# Sequence edits to a minibinder against a bacterial CHC2-type zinc finger protein

The target is a bacterial zinc finger CHC2-type domain-containing protein.

Target sequence: MAGYSPALLDEIRTGIDLVDLIGRFVNLRKAGVNFKGLCPFHSEKTPSFMVNPKKGIFHCFGCGVGGDAFGFLMRQDRLTFPEAVRALAR

Starting binder sequence: GYEIIRDKDGSLRVIYKFEKGFEIEYDLKMSKEETEKAKKRLKEKTGYSSDYVDFIFDVAEEMLKEELQ

Predicted complex (target, then binder):
Amino acid sequence: MAGYSPALLDEIRTGIDLVDLIGRFVNLRKAGVNFKGLCPFHSEKTPSFMVNPKKGIFHCFGCGVGGDAFGFLMRQDRLTFPEAVRALAR
Amino acid sequence: GYEIIRDKDGSLRVIYKFEKGFEIEYDLKMSKEETEKAKKRLKEKTGYSSDYVDFIFDVAEEMLKEELQ
């Protein structure tokens, strides 16, 4: 499965509820239009990990990592990009 | 990282620090024009999308509103 079209990737992103996905790993609480929790990628006691479900993005204000659903799974489950695409396309 | 600073008059600012000494600053008193200018600088320095930049500033505003409660 070489190559992924931008349209395919956008379709997958649009179909993902990022709060639901990340919430499997992080205890998220609503903060306005965003959700917040403790970052799964670095150690912290004050929640600085923020998720915007409408935009489909996250960012940690403590360590600076951020991205979309693909980037999250690649970091969280240590997946390659093709593996993350397969996981989210189901 | 970030810092929330309480000034002597009780007003709050947040400073978000990026690599190589680049920082953004936000406070609740910033005008819409000042905020858009700061967003443009962040976008230029990082290459972030407009949505991502908006997200960062929305979070900065929420952080300060929570601190005031």

All structures and binding outcomes described here are computational predictions, and none has been measured in an assay.

## 1. Y52L and E62N

In binder helix 2, Y52 rests against target I57 and H59 and hydrogen-bonds to H59 and the F58 backbone. Binder E62 grazes target A31 and G32. Our calculations indicate that Y52L with E62N disfavors complex formation, so the starting design remains the parent. L52 keeps the packing without the hydrogen bonds, while N62 stays peripheral. Losing the tyrosine's polar contacts is the likelier cause.

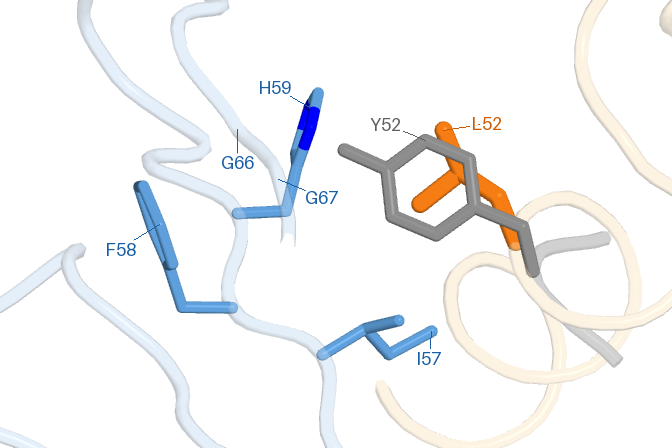
Y52L near target I57, F58 and H59, with the old side chain gray, the new one orange and target residues blue. These views use one predicted model apiece and draw its polar contacts as dashes; a bond that most other predictions lack is treated as absent in the text.

## 2. Y16H and S50D

Y16, in binder strand 2, hydrogen-bonds to target H59 and lies against H59 and F61. Binder S50, in helix 2, has no persistent target contact. With Y16H and S50D, the mutant is predicted to bind better and becomes the parent. H16 retains the hydrogen bond and the F61 contact, and D50 stays off the interface. Binder I56 now reaches target H59, while Y52 loses its bond to the target F58 backbone. The smaller ring may let helix 2 settle differently, although neither edit is tested alone.

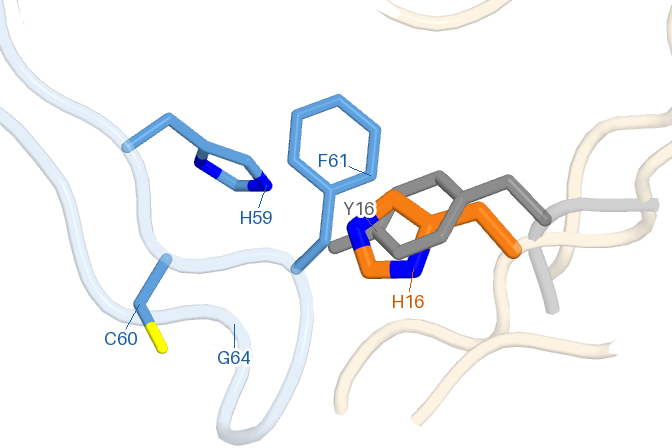
Y16H beside target H59, C60, F61 and G64.

## 3. D51S and F55Y

In binder helix 2, D51 forms a salt bridge with target K55, and F55 nestles among target N34, M50, V51, N52, K55, I57, F58 and H59. The prediction flags D51S with F55Y for a possible large affinity loss, and the parent stands. The mutant cannot be placed reliably, so its contacts are unknown. Both removing a charge pair and burying a hydroxyl could be costly.

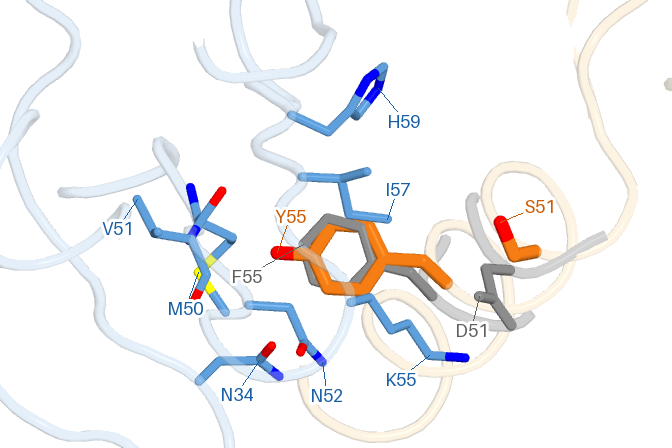
F55Y and D51S with target N34, M50, K55 and I57.

## 4. F18Y, D54E and I56N

Binder F18, in strand 2, touches target H59. In helix 2, D54 brushes target K55 and I56 covers target H59 and F61. Calculations indicate that F18Y, D54E and I56N together strongly disfavor the complex, and none is kept. Y18 loses steady contact, E54 remains marginal and N56 touches only F61. Binder H16 loses its hydrogen bond to target H59, although Y52 and E62 gain bonds to the target F58 backbone and N34, respectively. Poorer packing around H59 probably outweighs these gains.

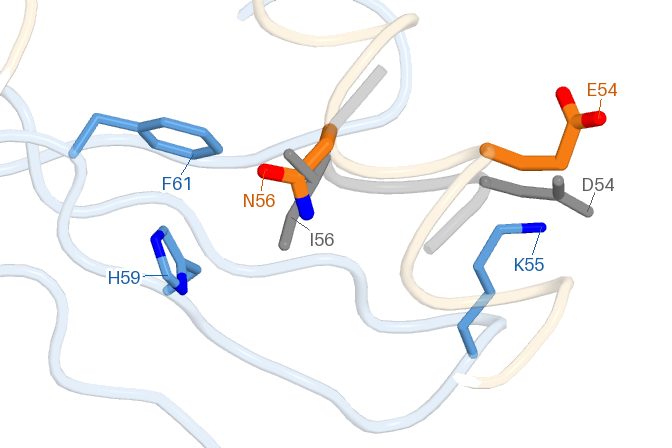
I56N and D54E near target K55, H59 and F61.

## 5. E44K and M63F

Binder E44, in helix 1, lies off the interface, while M63, in helix 2, contacts target F61. With E44K and M63F, the binder ends up with weaker predicted binding, and the parent is retained. K44 finds no partner, F63 touches target M50 and F61, and binder D51 trades its salt bridge with target K55 for a backbone hydrogen bond. That trade may cost more than the added packing returns.

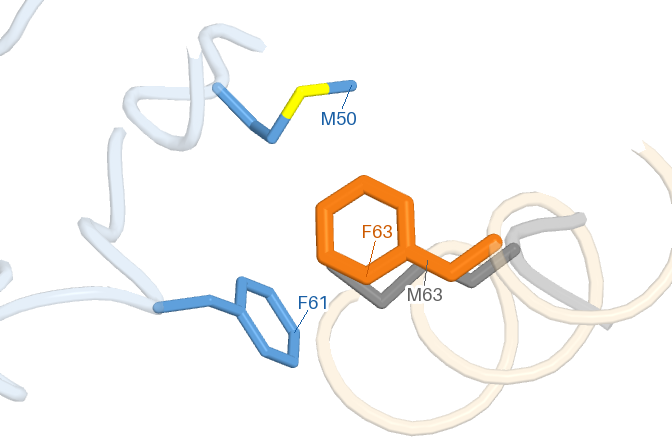
M63F beside target M50 and F61.

## 6. Y2A and F55Y

Y2, in binder strand 1, leans on target F61, and binder F55 occupies the pocket around target M50 and I57. Y2A with F55Y is flagged for a large predicted affinity loss and is dropped. No dependable bound structure emerges. The recurrence of F55Y casts suspicion on the hydroxyl, but removing the Y2 ring may also contribute.

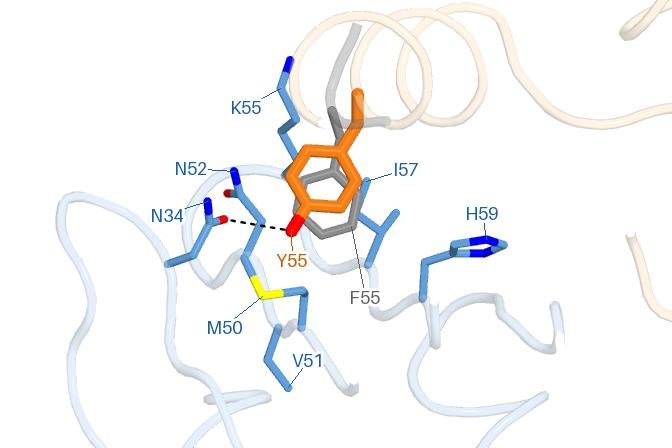
F55Y among target N34, M50, N52, I57 and H59.

## 7. E19K and F55I

Binder E19, in strand 2, only skims target C63, whereas F55 is surrounded by the target pocket. Our calculations indicate that E19K with F55I strongly disfavors complex formation, leaving the parent unchanged. The binding geometry is again uncertain. Isoleucine is nonpolar but smaller and branched, which suggests that the pocket needs the ring's shape, although the charge reversal cannot be excluded.

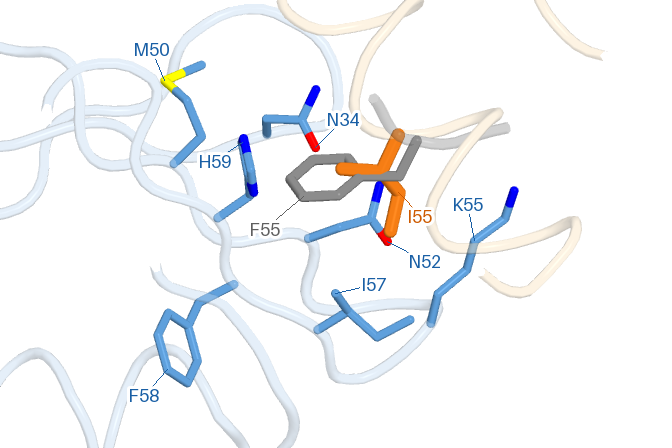
F55I among target M50, I57, F58 and H59.

## 8. D51Q and F55Y

Binder D51 pairs with target K55 at the edge of the pocket holding binder F55. As for D51Q with F55Y, the mutant is expected to bind far worse and is set aside. Q51 touches target I57 and forms no salt bridge. Y55 hydrogen-bonds to target N34 but leaves M50 and V51, and binder Y52 gains a bond to the target G66 backbone. Satisfying the hydroxyl may draw the ring away from nonpolar partners, compounding the lost charge pair.

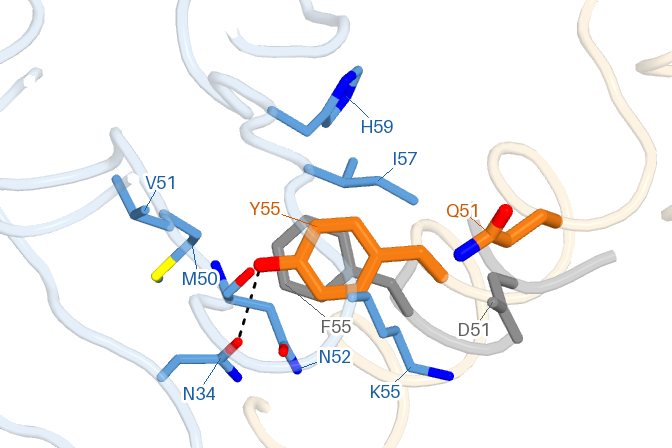
F55Y and D51Q with target N34, M50, V51, K55 and I57.

## 9. Y48L and V59A

Y48, in a binder loop, lightly touches target H59 and G64, and binder V59, in helix 2, meets target M50 and F61. The prediction flags Y48L with V59A for a possible affinity gain, and both edits are carried forward. L48 has no lasting contact, while A59 keeps the valine's partners. Binder Y2 and E62 now touch target S48 and A31, respectively, and binder E66 gains a salt bridge with target R29. Trimming either side chain may allow a closer approach.

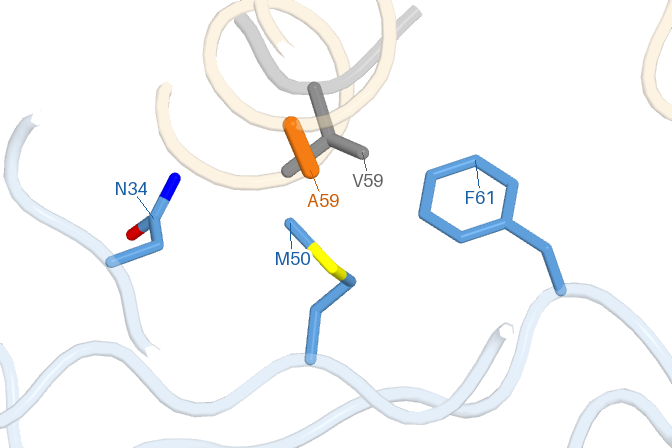
V59A facing target N34, M50 and F61.

## 10. Y26F, E44R and A60M

Binder Y26 (strand 3) and E44 (helix 1) do not engage the target, and A60 (helix 2) scarcely reaches target F61. Calculations indicate that Y26F, E44R and A60M together favor complex formation, making this mutant the parent. M60 now presses against F61, while F26 and R44 remain off the interface. Binder Y52 regains its bond to the target F58 backbone, but the packing on target A31 and the salt bridge to R29 lapse. Fuller burial of F61 is a plausible reason, though the other edits could act through the binder's fold.

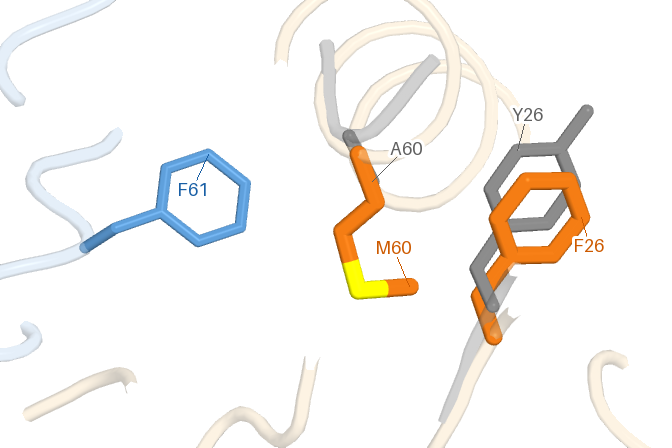
A60M and Y26F with target F61.

## 11. E19L and M63F

In this parent, binder E19 has no stable contact and M63 borders target F61. With E19L and M63F, modelled binding ends up worse, so neither is adopted. L19 stays unengaged and F63 again adds target M50. Binder E62 gains packing on target A31, while Y52 loses its bond to the target F58 backbone. Together with mutant 5, this suggests that flexible methionine fits here better than a rigid ring.

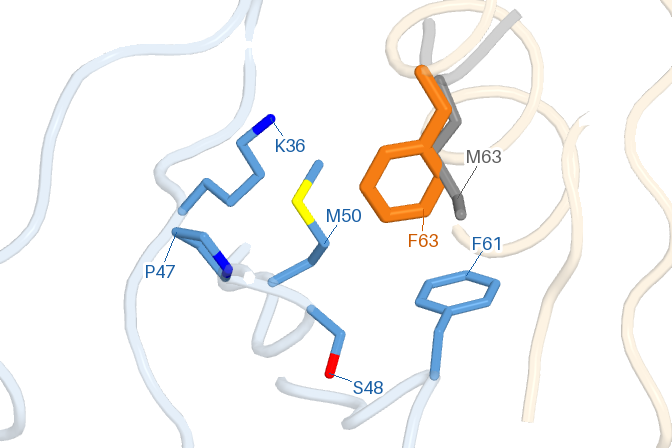
M63F near target K36, S48, M50 and F61.

## 12. Y2M and E19L

Binder Y2 spans target S48 and F61, while E19 has no regular partner. Y2M with E19L is flagged for a possible loss of predicted affinity, and the parent stays. M2 touches F61 and forms a backbone hydrogen bond with it but gives up S48, and L19 grazes target C63. Binder Y52 again loses its bond to target F58. The broad tyrosine ring may cover this edge better than methionine.

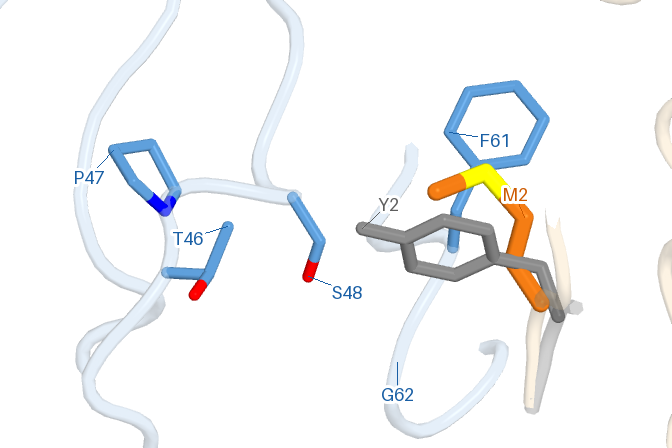
Y2M near target P47, S48, F61 and G62.

## 13. I56R and E62S

Binder I56 sits over target H59 and F61, and E62 lies at the fringe by target A31 and G32. Our calculations indicate that I56R with E62S strongly disfavors the complex, and the mutant is discarded. R56 keeps the packing partners and hydrogen-bonds to H59, while S62 remains marginal. However, binder Y52 loses its bonds to target F58 and H59, and binder G1 loses its backbone bond to target G62. A long, charged side chain in the interface core probably displaces its neighbors.

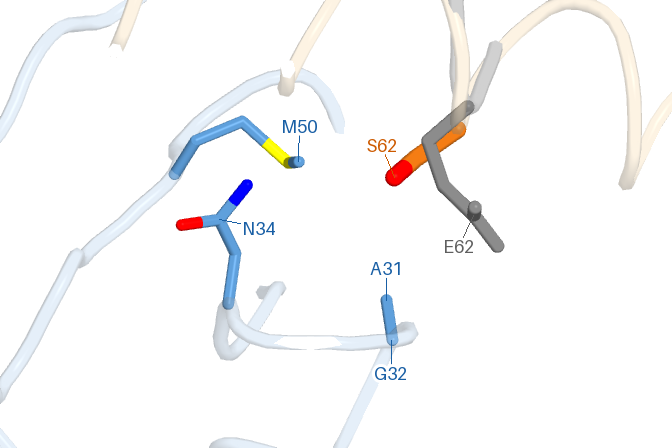
E62S near target A31, G32, N34 and M50.

## 14. Y2T and M63Y

Binder Y2 and M63 both contact target F61, and Y2 also meets target S48. As for Y2T with M63Y, predicted binding ends up much weaker, and the parent is kept. T2 replaces packing with hydrogen bonds to the F61 backbone, and Y63 touches S48 and F61. Binder F18 gains contact with target H59, and binder E19 with target G64 and V65. These additions apparently cannot offset losing the ring at position 2, adding one at position 63, or both.

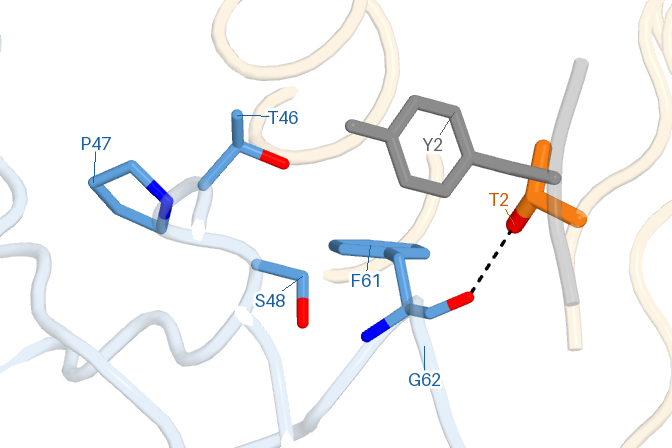
Y2T near target T46, S48, F61 and G62.

## 15. F55Y and E62Y

Binder F55 fills the target pocket, while E62 makes only glancing contact with target A31 and G32. The prediction flags F55Y with E62Y for a possible large drop in affinity, and neither is retained. Y62 settles onto A31 and G32. Y55 hydrogen-bonds to the target M50 backbone but loses N34, V51 and F58. Binder Y2 and D51 lose packing on target S48 and K55, respectively. Once more, the hydroxyl seems to find a partner at the expense of the ring's fit.

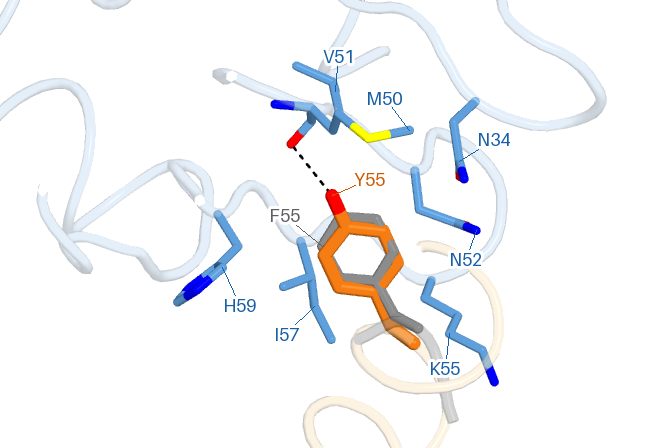
F55Y surrounded by target N34, M50, V51, N52 and I57.

## 16. D51V and A59R

Binder D51 makes the salt bridge to target K55, and A59 tucks against target M50 and F61. Calculations indicate that D51V with A59R strongly disfavors complex formation, so the parent stands. V51 touches K55 without pairing its charge, and R59 keeps only F61. Binder F55 loses target N34 and M50, and Y2 loses target S48, while binder strand 2 gains contacts with target H59, G64 and V65. Arginine may wedge helix 2 away from M50, adding to the cost of the missing salt bridge.

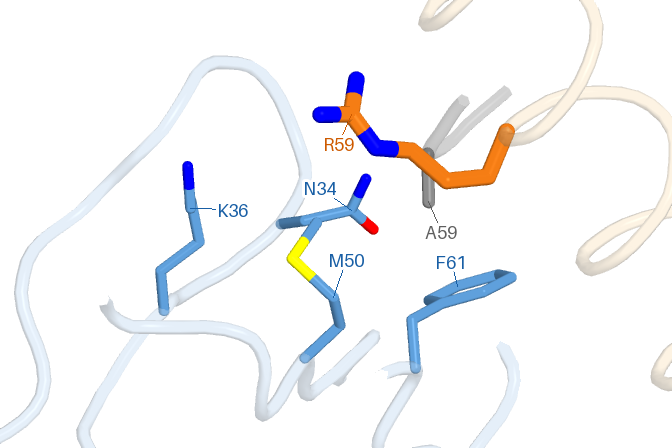
A59R beside target N34, K36, M50 and F61.

## 17. H16L and I56V

Binder H16 hydrogen-bonds to target H59, binder I56 rests against it, and both touch target F61. With H16L and I56V, the mutant is predicted to bind far worse and is not kept. L16 and V56 retain F61 but release H59. Binder Y2 also leaves target S48, and binder M60 leaves F61. Leucine cannot supply the hydrogen bond and valine has a shorter reach, so either may contribute.

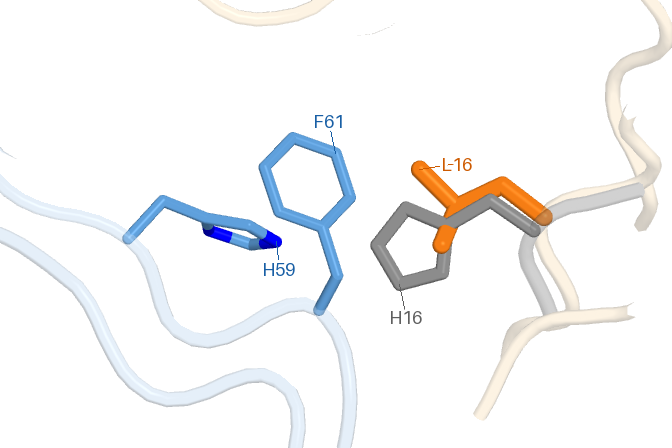
H16L beside target H59 and F61.

## Final design and target preferences

The best design is mutant 10, which carries Y16H, Y26F, E44R, Y48L, S50D, V59A and A60M. It is predicted to bind far better than the starting design, and its interface is modelled with confidence.

Final binder sequence: GYEIIRDKDGSLRVIHKFEKGFEIEFDLKMSKEETEKAKKRLKRKTGLSDDYVDFIFDAMEEMLKEELQ

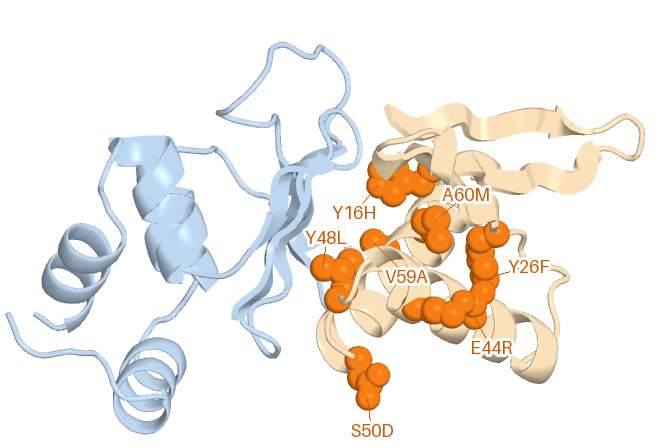
The final complex, with the target pale blue, the binder pale orange and side chains that differ from the start as orange spheres.

Because every mutant combines edits, preferences at single positions are inferences. The predictions favor a helix laid across the target's strands, with phenylalanine at binder position 55 filling the pocket around target M50 and I57. Beside it, they favor an aspartate at 51 to pair with target K55. Target H59 appears best served by hydrogen-bonding rings, binder H16 and Y52, together with nonpolar I56. Target F61 suits a largely hydrophobic enclosure from the binder: a ring at 2, a small residue at 59, and flexible methionines at 60 and 63. At the margins, binder G1 bonds to the backbone of target F61 and G62, and binder E66 pairs with target K36.

The predictions argue against tyrosine or isoleucine at binder position 55, polar or shorter residues at 56, a bulky charge at 59 and aromatic rings at 63. They also disfavor removing the charge at 51, the ring at 2 or the hydrogen-bonding groups at 16 and 52. New contacts elsewhere do not appear to compensate for disturbing this core.